Mutating a minibinder against a bacterial glutathione peroxidase

The target is glutathione peroxidase from a Gammaproteobacteria bacterium.

Target sequence: MEPNIYSINFQDSKEAEKNLEEYKGKYILIVNVASKCGLTPQYKGLKQIQDSYEKDLQVIGFPCNQFMGQEPGTDEEIQTFCKTKYDVNFPVMKKIEVNGSNTHPLYEYLKSEKTGILTEAIKWNFTKFLVDRDGNVIKRYSPQTEPSEIEEELKDIIE

Starting binder sequence: MLDRLYELLMKMASGDYTDEYKKEYFELYKQIKDPKERQEVIELHEEYMYYLKGKPKAYDIIARIKEELEQQ

Folding the sequences together gives this model.
């Protein structure tokens, strides 16, 4: 059993080992992302959330190719896309799997803490999980939930 | 059971459609006794149709299966 969210290791785009301990005390918005999705413009709203709450919240993206193959590139290509297309200002990590037998332990944890409709499985690109300052997963947002809707909710949670 | 139903929906939406997957999907759907859960499966198809608006072949597959479920 995973002890808590902060002890779960993952890799950045250069394969350096990381975990969420450096963000302890902040809210964390964790999003599985893709470059070739109709929802990819949500990067804009995610950047806005990061700008609005840079001291109180950290957005973190995890690229995933499991939904119609919409993130086929290398980690280096993904970094270039995020910077050049959307000027992304939050960490985008190494590509992972979020469903199936090779689900990354972080997503096993997230899914078990907050299920979606009918199933805990991640249903599409841009599913979001909100983690509070103590590491509790407090909310799961569907891919259809725009970052601007999340930002409105964050005003009540953080402010 | 519901995890397998979701898995089959994803396989069919991603282009791995087979008659065997569809048959298994309908068998699982028929096992759902709670009318609320059955309606939630219908709503799941509407959700995937939204995601698939740019993929007309996949959209049509999911839409047709939804129509068939509604006739059950």
């Amino acid at each position: 059993m995973e002890p808590n969210i902060y002890s779960i290791n993952f890799q950045d785009s250069k394969e350096a080992e990381k975990n969420l301990e450096e963000y302890k005390g902040k809210y964390i918005l964790i999003v599985n992302v893709a470059s070739k999705c109709g929802l990819t413009p949500q990067y804009k709203g995610l950047k806005q959330i990061q700008d609005s709450y840079e001291k109180d919240l950290q957005v973190i993206g995890f690229p995933c190719n499991q939904f119609m193959g919409q993130e086929p590139g290398t980690d280096e290509e993904i970094q270039t896309f995020c910077k050049t297309k959307y000027d992304v200002n939050f960490p985008v990590m190494k590509k992972i799997e979020v469903n199936g037998s090779n689900t990354h332990p972080l997503y096993e944890y997230l899914k078990s803490e907050k299920t979606g409709i009918l199933t805990e499985a991640i249903k599409w690109n841009f599913t979001k999980f909100l983690v509070d300052r103590d590491g509790n997963v407090i909310k799961r947002y569907s891919p259809q939930t725009e970052p601007s809707e999340i930002e409105e909710e964050l005003k009540d949670i953080i402010e | 059971m519901l995890d397998r139903l979701y898995e089959l929906l994803m396989k069919m939406a991603s282009g791995d459609y087979t008659d065997e997957y569809k048959k298994e999907y309908f068998e699982l759907y028929k096992q759902i006794k709670d009318p609320k859960e059955r309606q939630e499966v219908i709503e799941l198809h509407e959700e995937y149709m939204y995601y698939l608006k740019g993929k007309p072949k996949a959209y049509d597959i999911i839409a047709r299966i939804k129509e068939e479920l509604e006739q059950q």

All structures and binding outcomes here are computed predictions, and none comes from an experiment.

Candidate 1. Y6D+E40D+L52F is a poorer predicted binder than the starting design, which remains the incumbent. The mutations put an acid on helix 1 and, on helix 3, shorten an acid and enlarge a hydrophobic side chain. Neither design can be placed reliably on the target, so no contacts explain the difference.

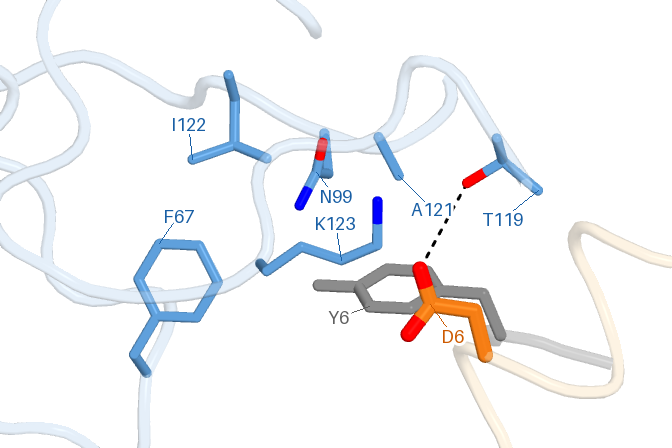
Y6D near target Phe67, Thr119 and Lys123, with the old side chain gray, the new one orange and target residues blue. Here and below, any dashes link polar atoms that lie close in one sampled model; the text counts only contacts that most of the models share.

Candidate 2. With Y6D+Y51V, predicted binding is greatly improved, and this becomes the incumbent. The binder now adopts a well-defined position. Its Asp6, on helix 1, hydrogen-bonds to target Thr119 and forms a salt bridge with target Lys123, while its Val51, on helix 3, rests against target Trp124. Both the charge pairing and the hydrophobic contact could help, and this comparison does not separate them.

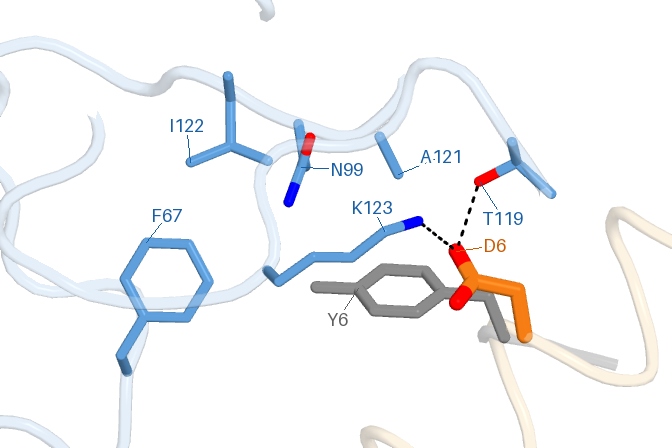
Y6D beside target Thr119, Ala121, Ile122 and Lys123.

Candidate 3. L5F+E37R sharply reduces predicted binding. Binder Leu5 on helix 1 and Glu37 on helix 3 only graze target Leu118 in the incumbent, yet the variant has no dependable placement. Larger side chains may crowd this spot, but such light contacts do not establish a cause.

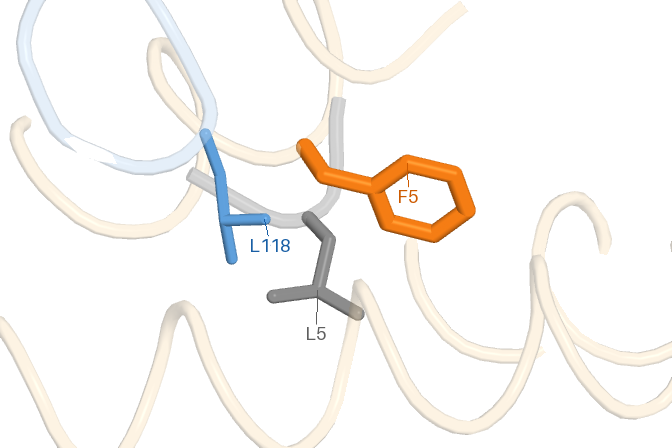
L5F next to target Leu118.

Candidate 4. M10Q+E47L+V51Y leaves predicted binding essentially unchanged and is not kept. On helix 1, Gln10 trades methionine's packing against target Phe67 and Lys123 for a hydrogen bond to the Ile122 backbone. On helix 3, Leu47 meets target Gln144, whereas Glu47 meets Pro143. Binder Tyr51 reaches target Leu39, Trp124 and Pro143 and hydrogen-bonds to Gln144, but binder Tyr50 loses its bond to target Glu146. Gains and losses may cancel. Since tyrosine can return to position 51 here, Asp6 looks the likelier source of the gain in candidate 2.

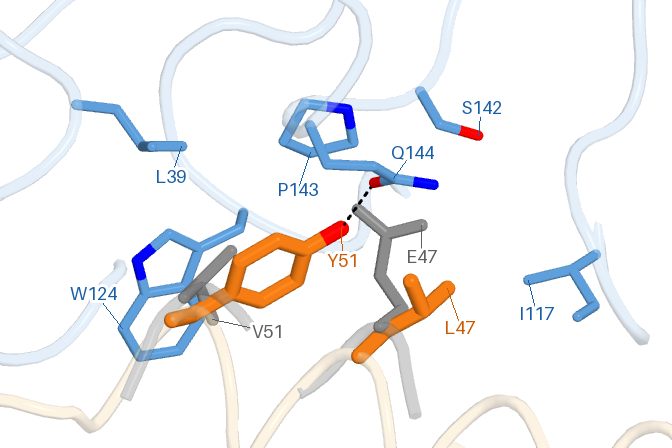
V51Y+E47L among target Leu39, Trp124, Pro143 and Gln144.

Candidate 5. Predicted affinity is much lower for E37I+E40F+E47H. Three acids leave helix 3, and no clear binding mode remains. In the incumbent, Glu40 lies against target Ile117 and Leu118 and hydrogen-bonds to the Leu118 backbone. Phenylalanine's side chain cannot make that bond, which is one possible cause.

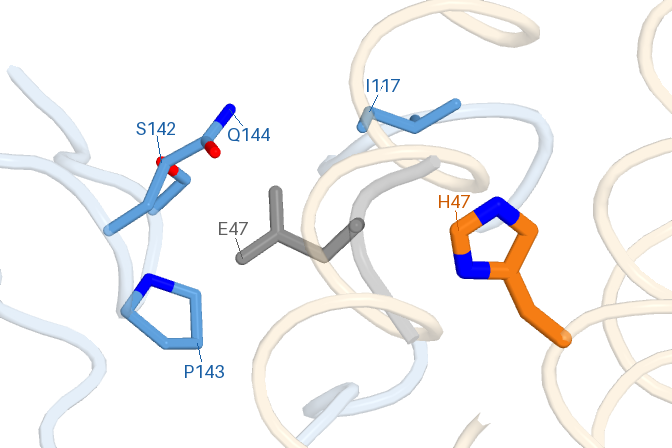
E47H overlaid on the incumbent's pose, near target Ile117, Pro143 and Gln144.

Candidate 6. E37K+E47M is a better predicted binder, and both mutations are carried forward. Binder Lys37 only brushes target Leu118, like the glutamate it replaces. Met47 extends its position's contacts from target Pro143 to Lys123 and Gln144 as well, suggesting that a long, flexible, nonpolar chain suits this patch. Binder Asp6 also gains packing against target Lys123, while Glu40 loses its packing against target Ile117.

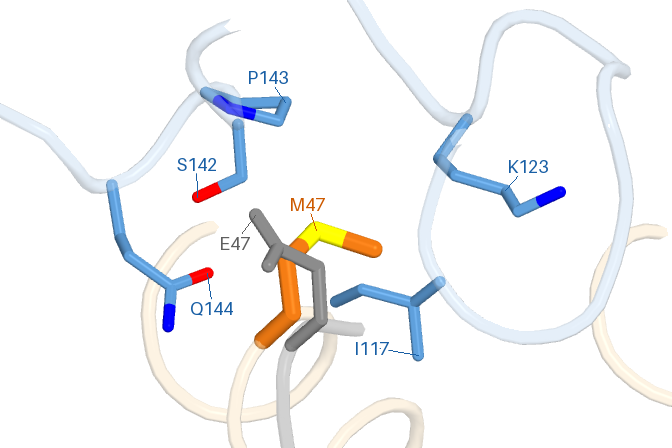
E47M with target Lys123, Pro143 and Gln144.

Candidate 7. D6I+Y50F lowers predicted affinity substantially. Binder Ile6 still touches target Lys123 but offers neither the salt bridge nor the hydrogen bond to Thr119. Phe50 loses tyrosine's contacts with target Leu39, Gln144 and Glu146. The binder shifts, and its Asp3 finds target Asn99, Gly100 and Lys111, apparently too little compensation as its Met10, Val41 and Leu44 also lose packing.

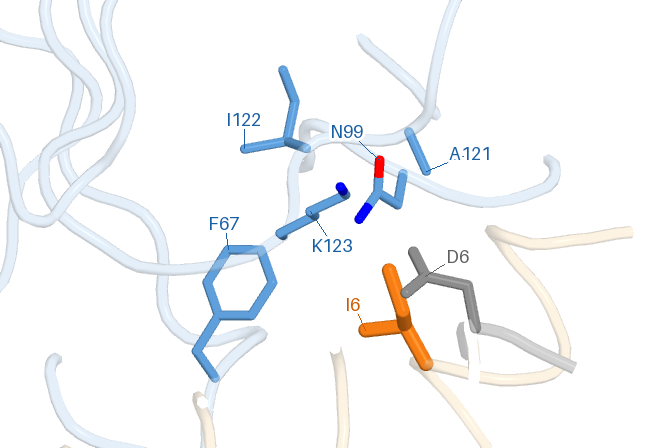
D6I near target Phe67, Asn99 and Lys123, with the old binder overlaid on the new pose.

Candidate 8. D6Q+Y48Q is a far poorer predicted binder, with no settled position on the target. Gln6 can hydrogen-bond but lacks the charge to pair with target Lys123. On helix 3, Gln48 replaces a tyrosine that both bonds to the target's Lys123 backbone and leans on Trp124. Either loss could be responsible.

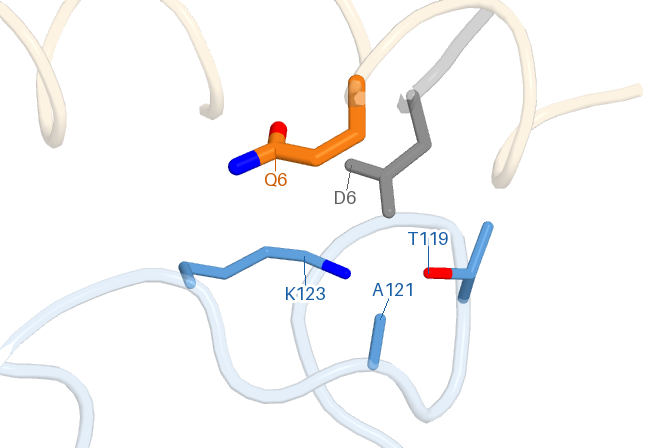
D6Q overlaid on the incumbent's pose, beside target Thr119, Ala121 and Lys123.

Candidate 9. For D6Y+M47N, predicted binding is greatly reduced, and the placement becomes uncertain. Restoring the original Tyr6 removes the acid that pairs with target Lys123. The short, polar Asn47 is also unlikely to span target Lys123, Pro143 and Gln144 as methionine does.

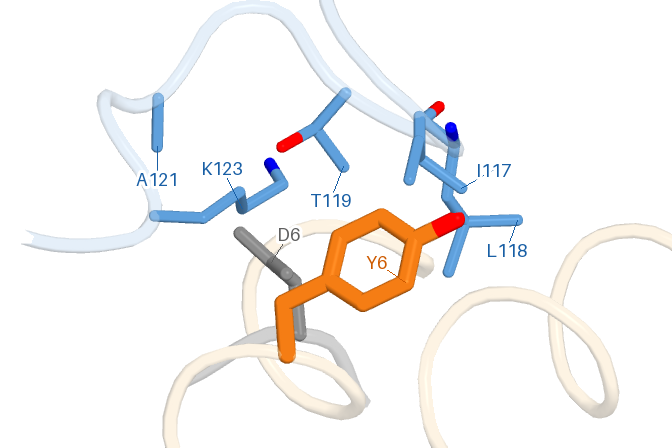
D6Y overlaid on the incumbent's pose, near target Leu118, Thr119 and Lys123.

Candidate 10. S14N+E43R gives much lower predicted affinity and no trustworthy complex. In the incumbent, Ser14 on helix 1 just skims target Met68 and Trp124, and Glu43 on helix 3 hardly reaches target Ile117. These marginal contacts do not explain so large a drop.

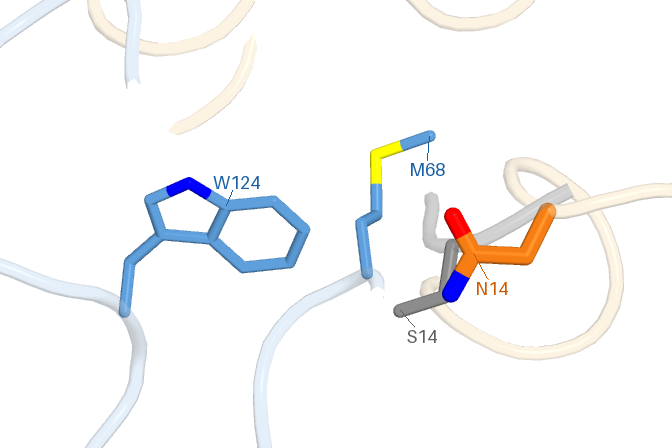
S14N overlaid on the incumbent's pose, beside target Met68 and Trp124.

Candidate 11. Predicted binding falls steeply with D3L+L44T, and the binder no longer docks convincingly. Its Asp3, on helix 1, has only glancing contact with target Thr119, but Leu44, on helix 3, sits against target Ile117 and Lys123. The smaller, more polar threonine may leave that space poorly filled, although D3L could contribute too.

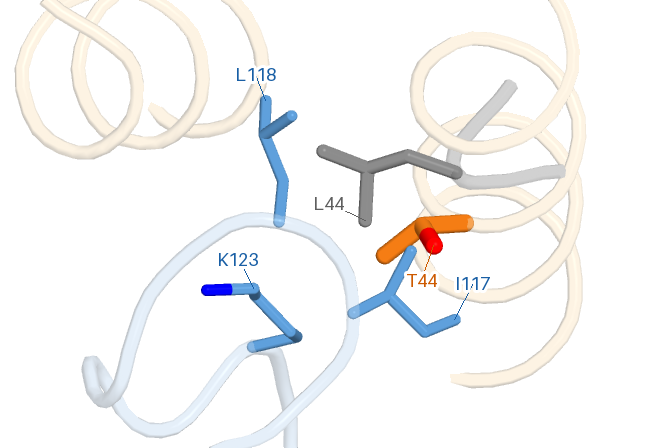
L44T overlaid on the incumbent's pose, near target Ile117, Leu118 and Lys123.

Candidate 12. D19E+Y50R+K55E has higher predicted affinity and becomes the incumbent. Position 19, on helix 2, makes no persistent target contact with either residue. Arg50 keeps tyrosine's contact with target Gln144 but drops those with Leu39 and Glu146. In a binder loop, Glu55 lies against target Met68 just as lysine does. With no new contacts, the gain is unexplained, but it shows that the hydrogen bond to target Glu146 is dispensable in this setting.

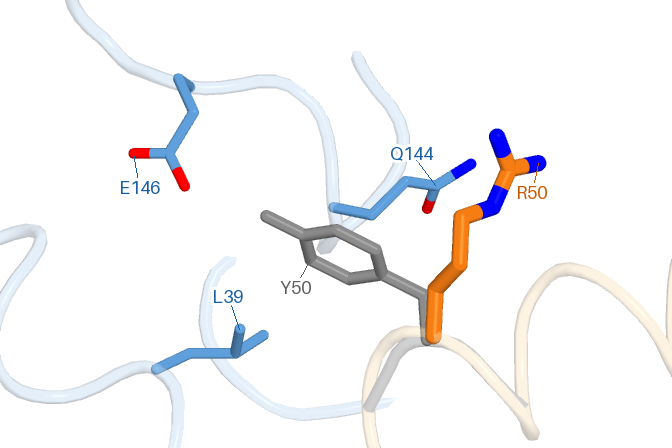
Y50R with target Leu39, Gln144 and Glu146.

Candidate 13. R50Y+V51E is a much poorer predicted binder and lacks a reliable pose. Tyr50 is present in earlier well-placed designs, so suspicion falls on Glu51. It puts a charge where valine nestles against target Leu39 and Trp124, a hydrophobic patch that would offer a carboxylate little in return for shedding water.

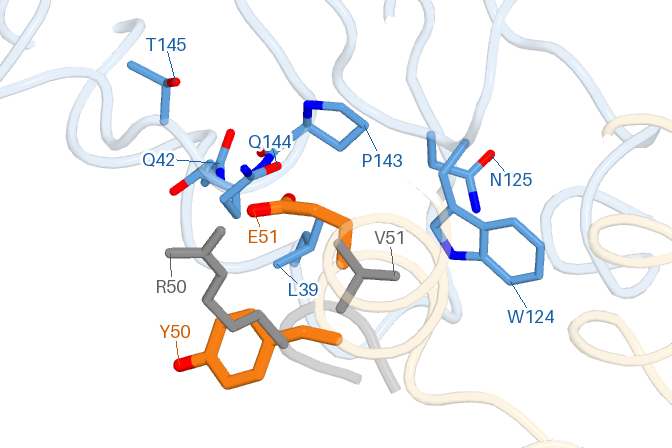
V51E+R50Y overlaid on the incumbent's pose, among target Leu39, Trp124 and Gln144.

Candidate 14. M10Q+S14I reduces predicted binding. Binder Gln10 keeps contact with target Phe67 and hydrogen-bonds to the backbone of Ile122 and Lys123, but loses methionine's packing against Lys123. Binder Ile14 makes fuller contact with target Met68 and Trp124. The added contacts may not repay the cost of burying an amide or fitting a branched side chain. Because Gln10 also appears in the neutral candidate 4, it cannot simply take the blame.

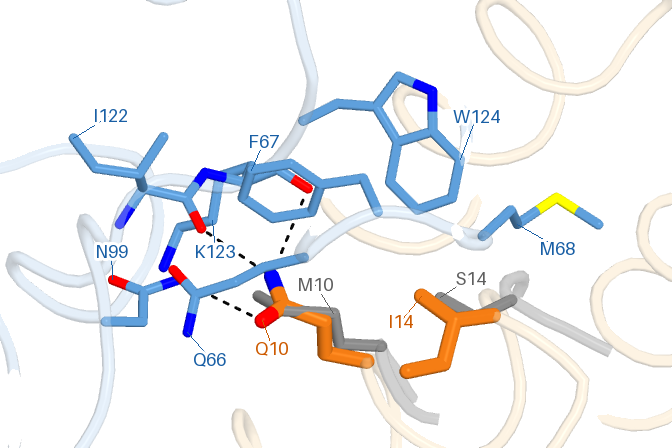
M10Q+S14I beside target Phe67, Met68, Ile122, Lys123 and Trp124.

Candidate 15. With L2N+E40L, predicted affinity is far lower and the binding mode is unresolved. Both binder positions normally hold target Leu118: Leu2, on helix 1, through hydrophobic contact, and Glu40 through packing and a backbone hydrogen bond. Making the first polar and the second nonpolar probably loosens that grip.

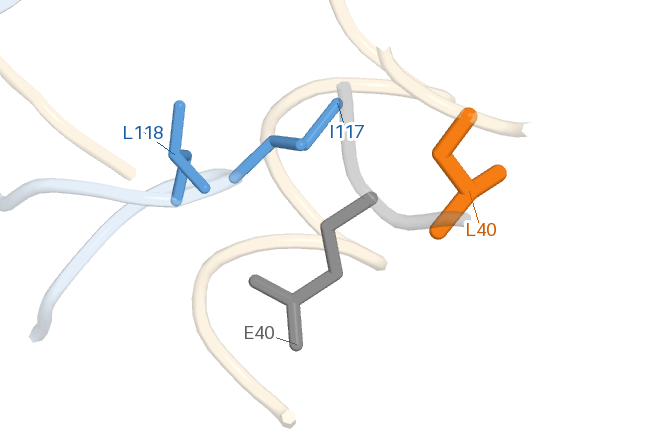
E40L overlaid on the incumbent's pose, next to target Ile117 and Leu118.

Candidate 16. L5F+S14E brings a large reduction in predicted binding. Binder Phe5 now presses against target Leu118, and Glu14 contacts target Met68 and hydrogen-bonds to its backbone. Elsewhere, however, binder Met10 loses target Phe67 and Lys123, and binder Tyr48 trades packing against target Trp124 for Lys123. Larger residues at the margins seem to gain contacts at the expense of more valuable ones.

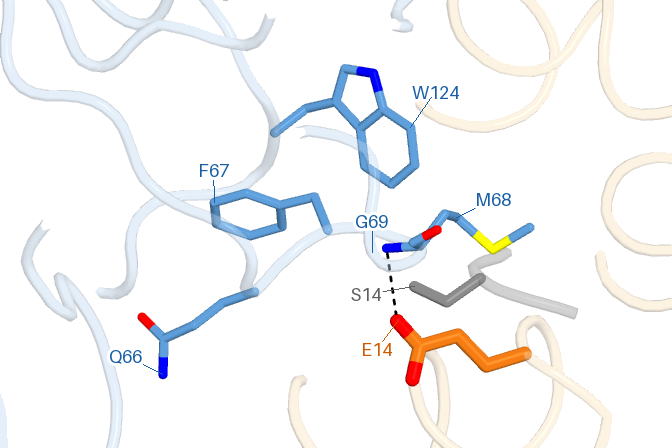
S14E near target Phe67, Met68 and Trp124.

Candidate 17. L2F+M47G makes a far poorer predicted binder that cannot be positioned with confidence. Glycine removes the side chain spanning target Lys123, Pro143 and Gln144, and it tends to destabilize helices. Binder Phe2 may also fit target Leu118 less well than leucine.

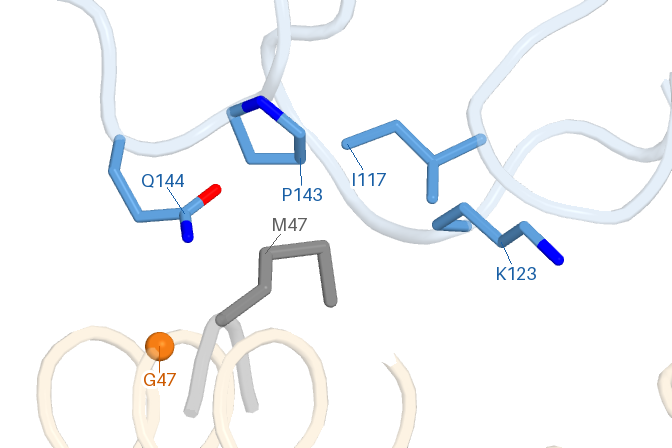
M47G with target Ile117, Lys123, Pro143 and Gln144.

Candidate 18. Predicted affinity drops sharply for M10E+E40V, and no convincing complex emerges. Binder Glu10 places a charge where methionine meets the ring of target Phe67, while the Val40 side chain cannot hydrogen-bond to the target's Leu118 backbone. Either mismatch could account for the result.

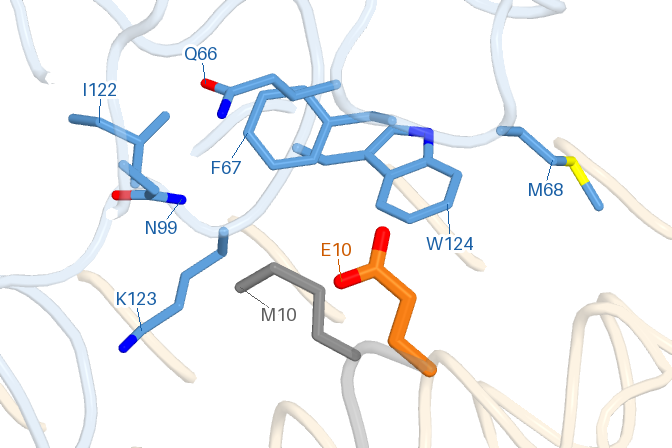
M10E overlaid on the incumbent's pose, near target Phe67, Ile122 and Lys123.

Candidate 19. E40F+M47T+Y48W greatly reduces predicted binding and leaves the pose undetermined. It replaces the side chains that hydrogen-bond to the target backbone at Leu118 and Lys123, and shortens binder residue 47. Tryptophan keeps position 48 aromatic but lacks tyrosine's hydroxyl. The separate effects cannot be untangled.

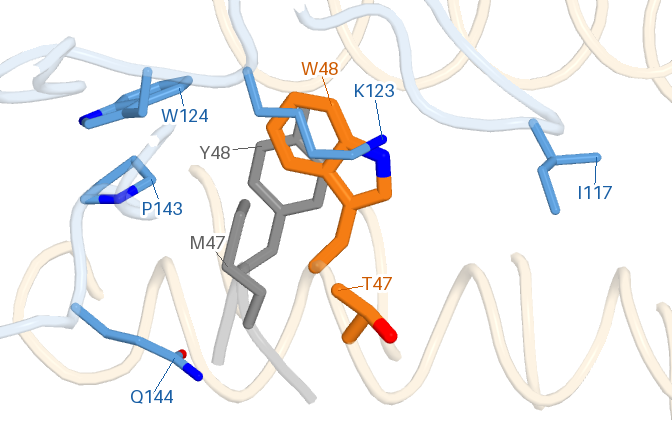
M47T+Y48W among target Lys123, Trp124, Pro143 and Gln144.

The best design overall is candidate 12, which carries Y6D+D19E+E37K+E47M+Y50R+Y51V+K55E. It is a far better predicted binder than the starting design, and its interface is modelled with confidence.

Final binder sequence: MLDRLDELLMKMASGDYTEEYKKEYFELYKQIKDPKKRQEVIELHEMYMRVLKGEPKAYDIIARIKEELEQQ

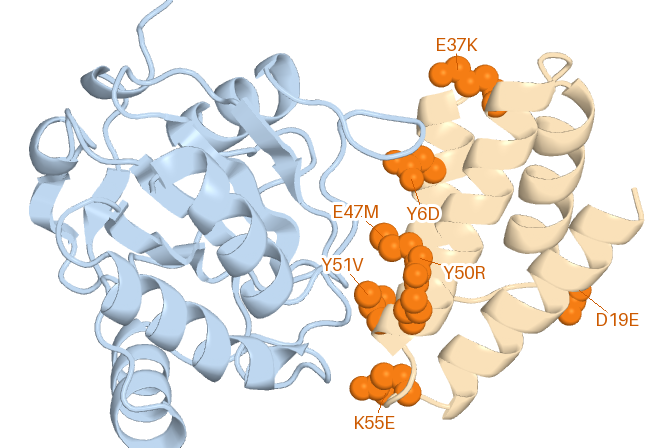
The final complex, with the target pale blue, the binder pale orange and side chains that differ from the start as orange spheres.

The predictions favor a binder whose helices 1 and 3 grip the target loop from Ile117 to Trp124. Since every candidate combines mutations, the preferences at single positions are inferences. Three binder residues act as polar anchors. Asp6 supplies an acid for target Thr119 and Lys123, Glu40 reaches the target backbone at Leu118, and Tyr48 bonds to it at Lys123 while leaning on Trp124.

Around these, the predictions favor nonpolar side chains. Binder Leu2 and Val41 cover target Leu118, Met10 covers target Phe67 and Lys123, and Leu44 covers target Ile117 and Lys123. The long Met47 spans target Lys123, Pro143 and Gln144, while binder Ala13, Val51 and Leu52 gather around target Trp124. Charged residues are accommodated at binder positions 50 and 55.

The changes to avoid, by these predictions, are removing the polar anchors, shortening Leu44 or Met47, putting an acid at position 10 or 51, and enlarging the lightly touching residues at 5 and 14, even when that adds local contacts.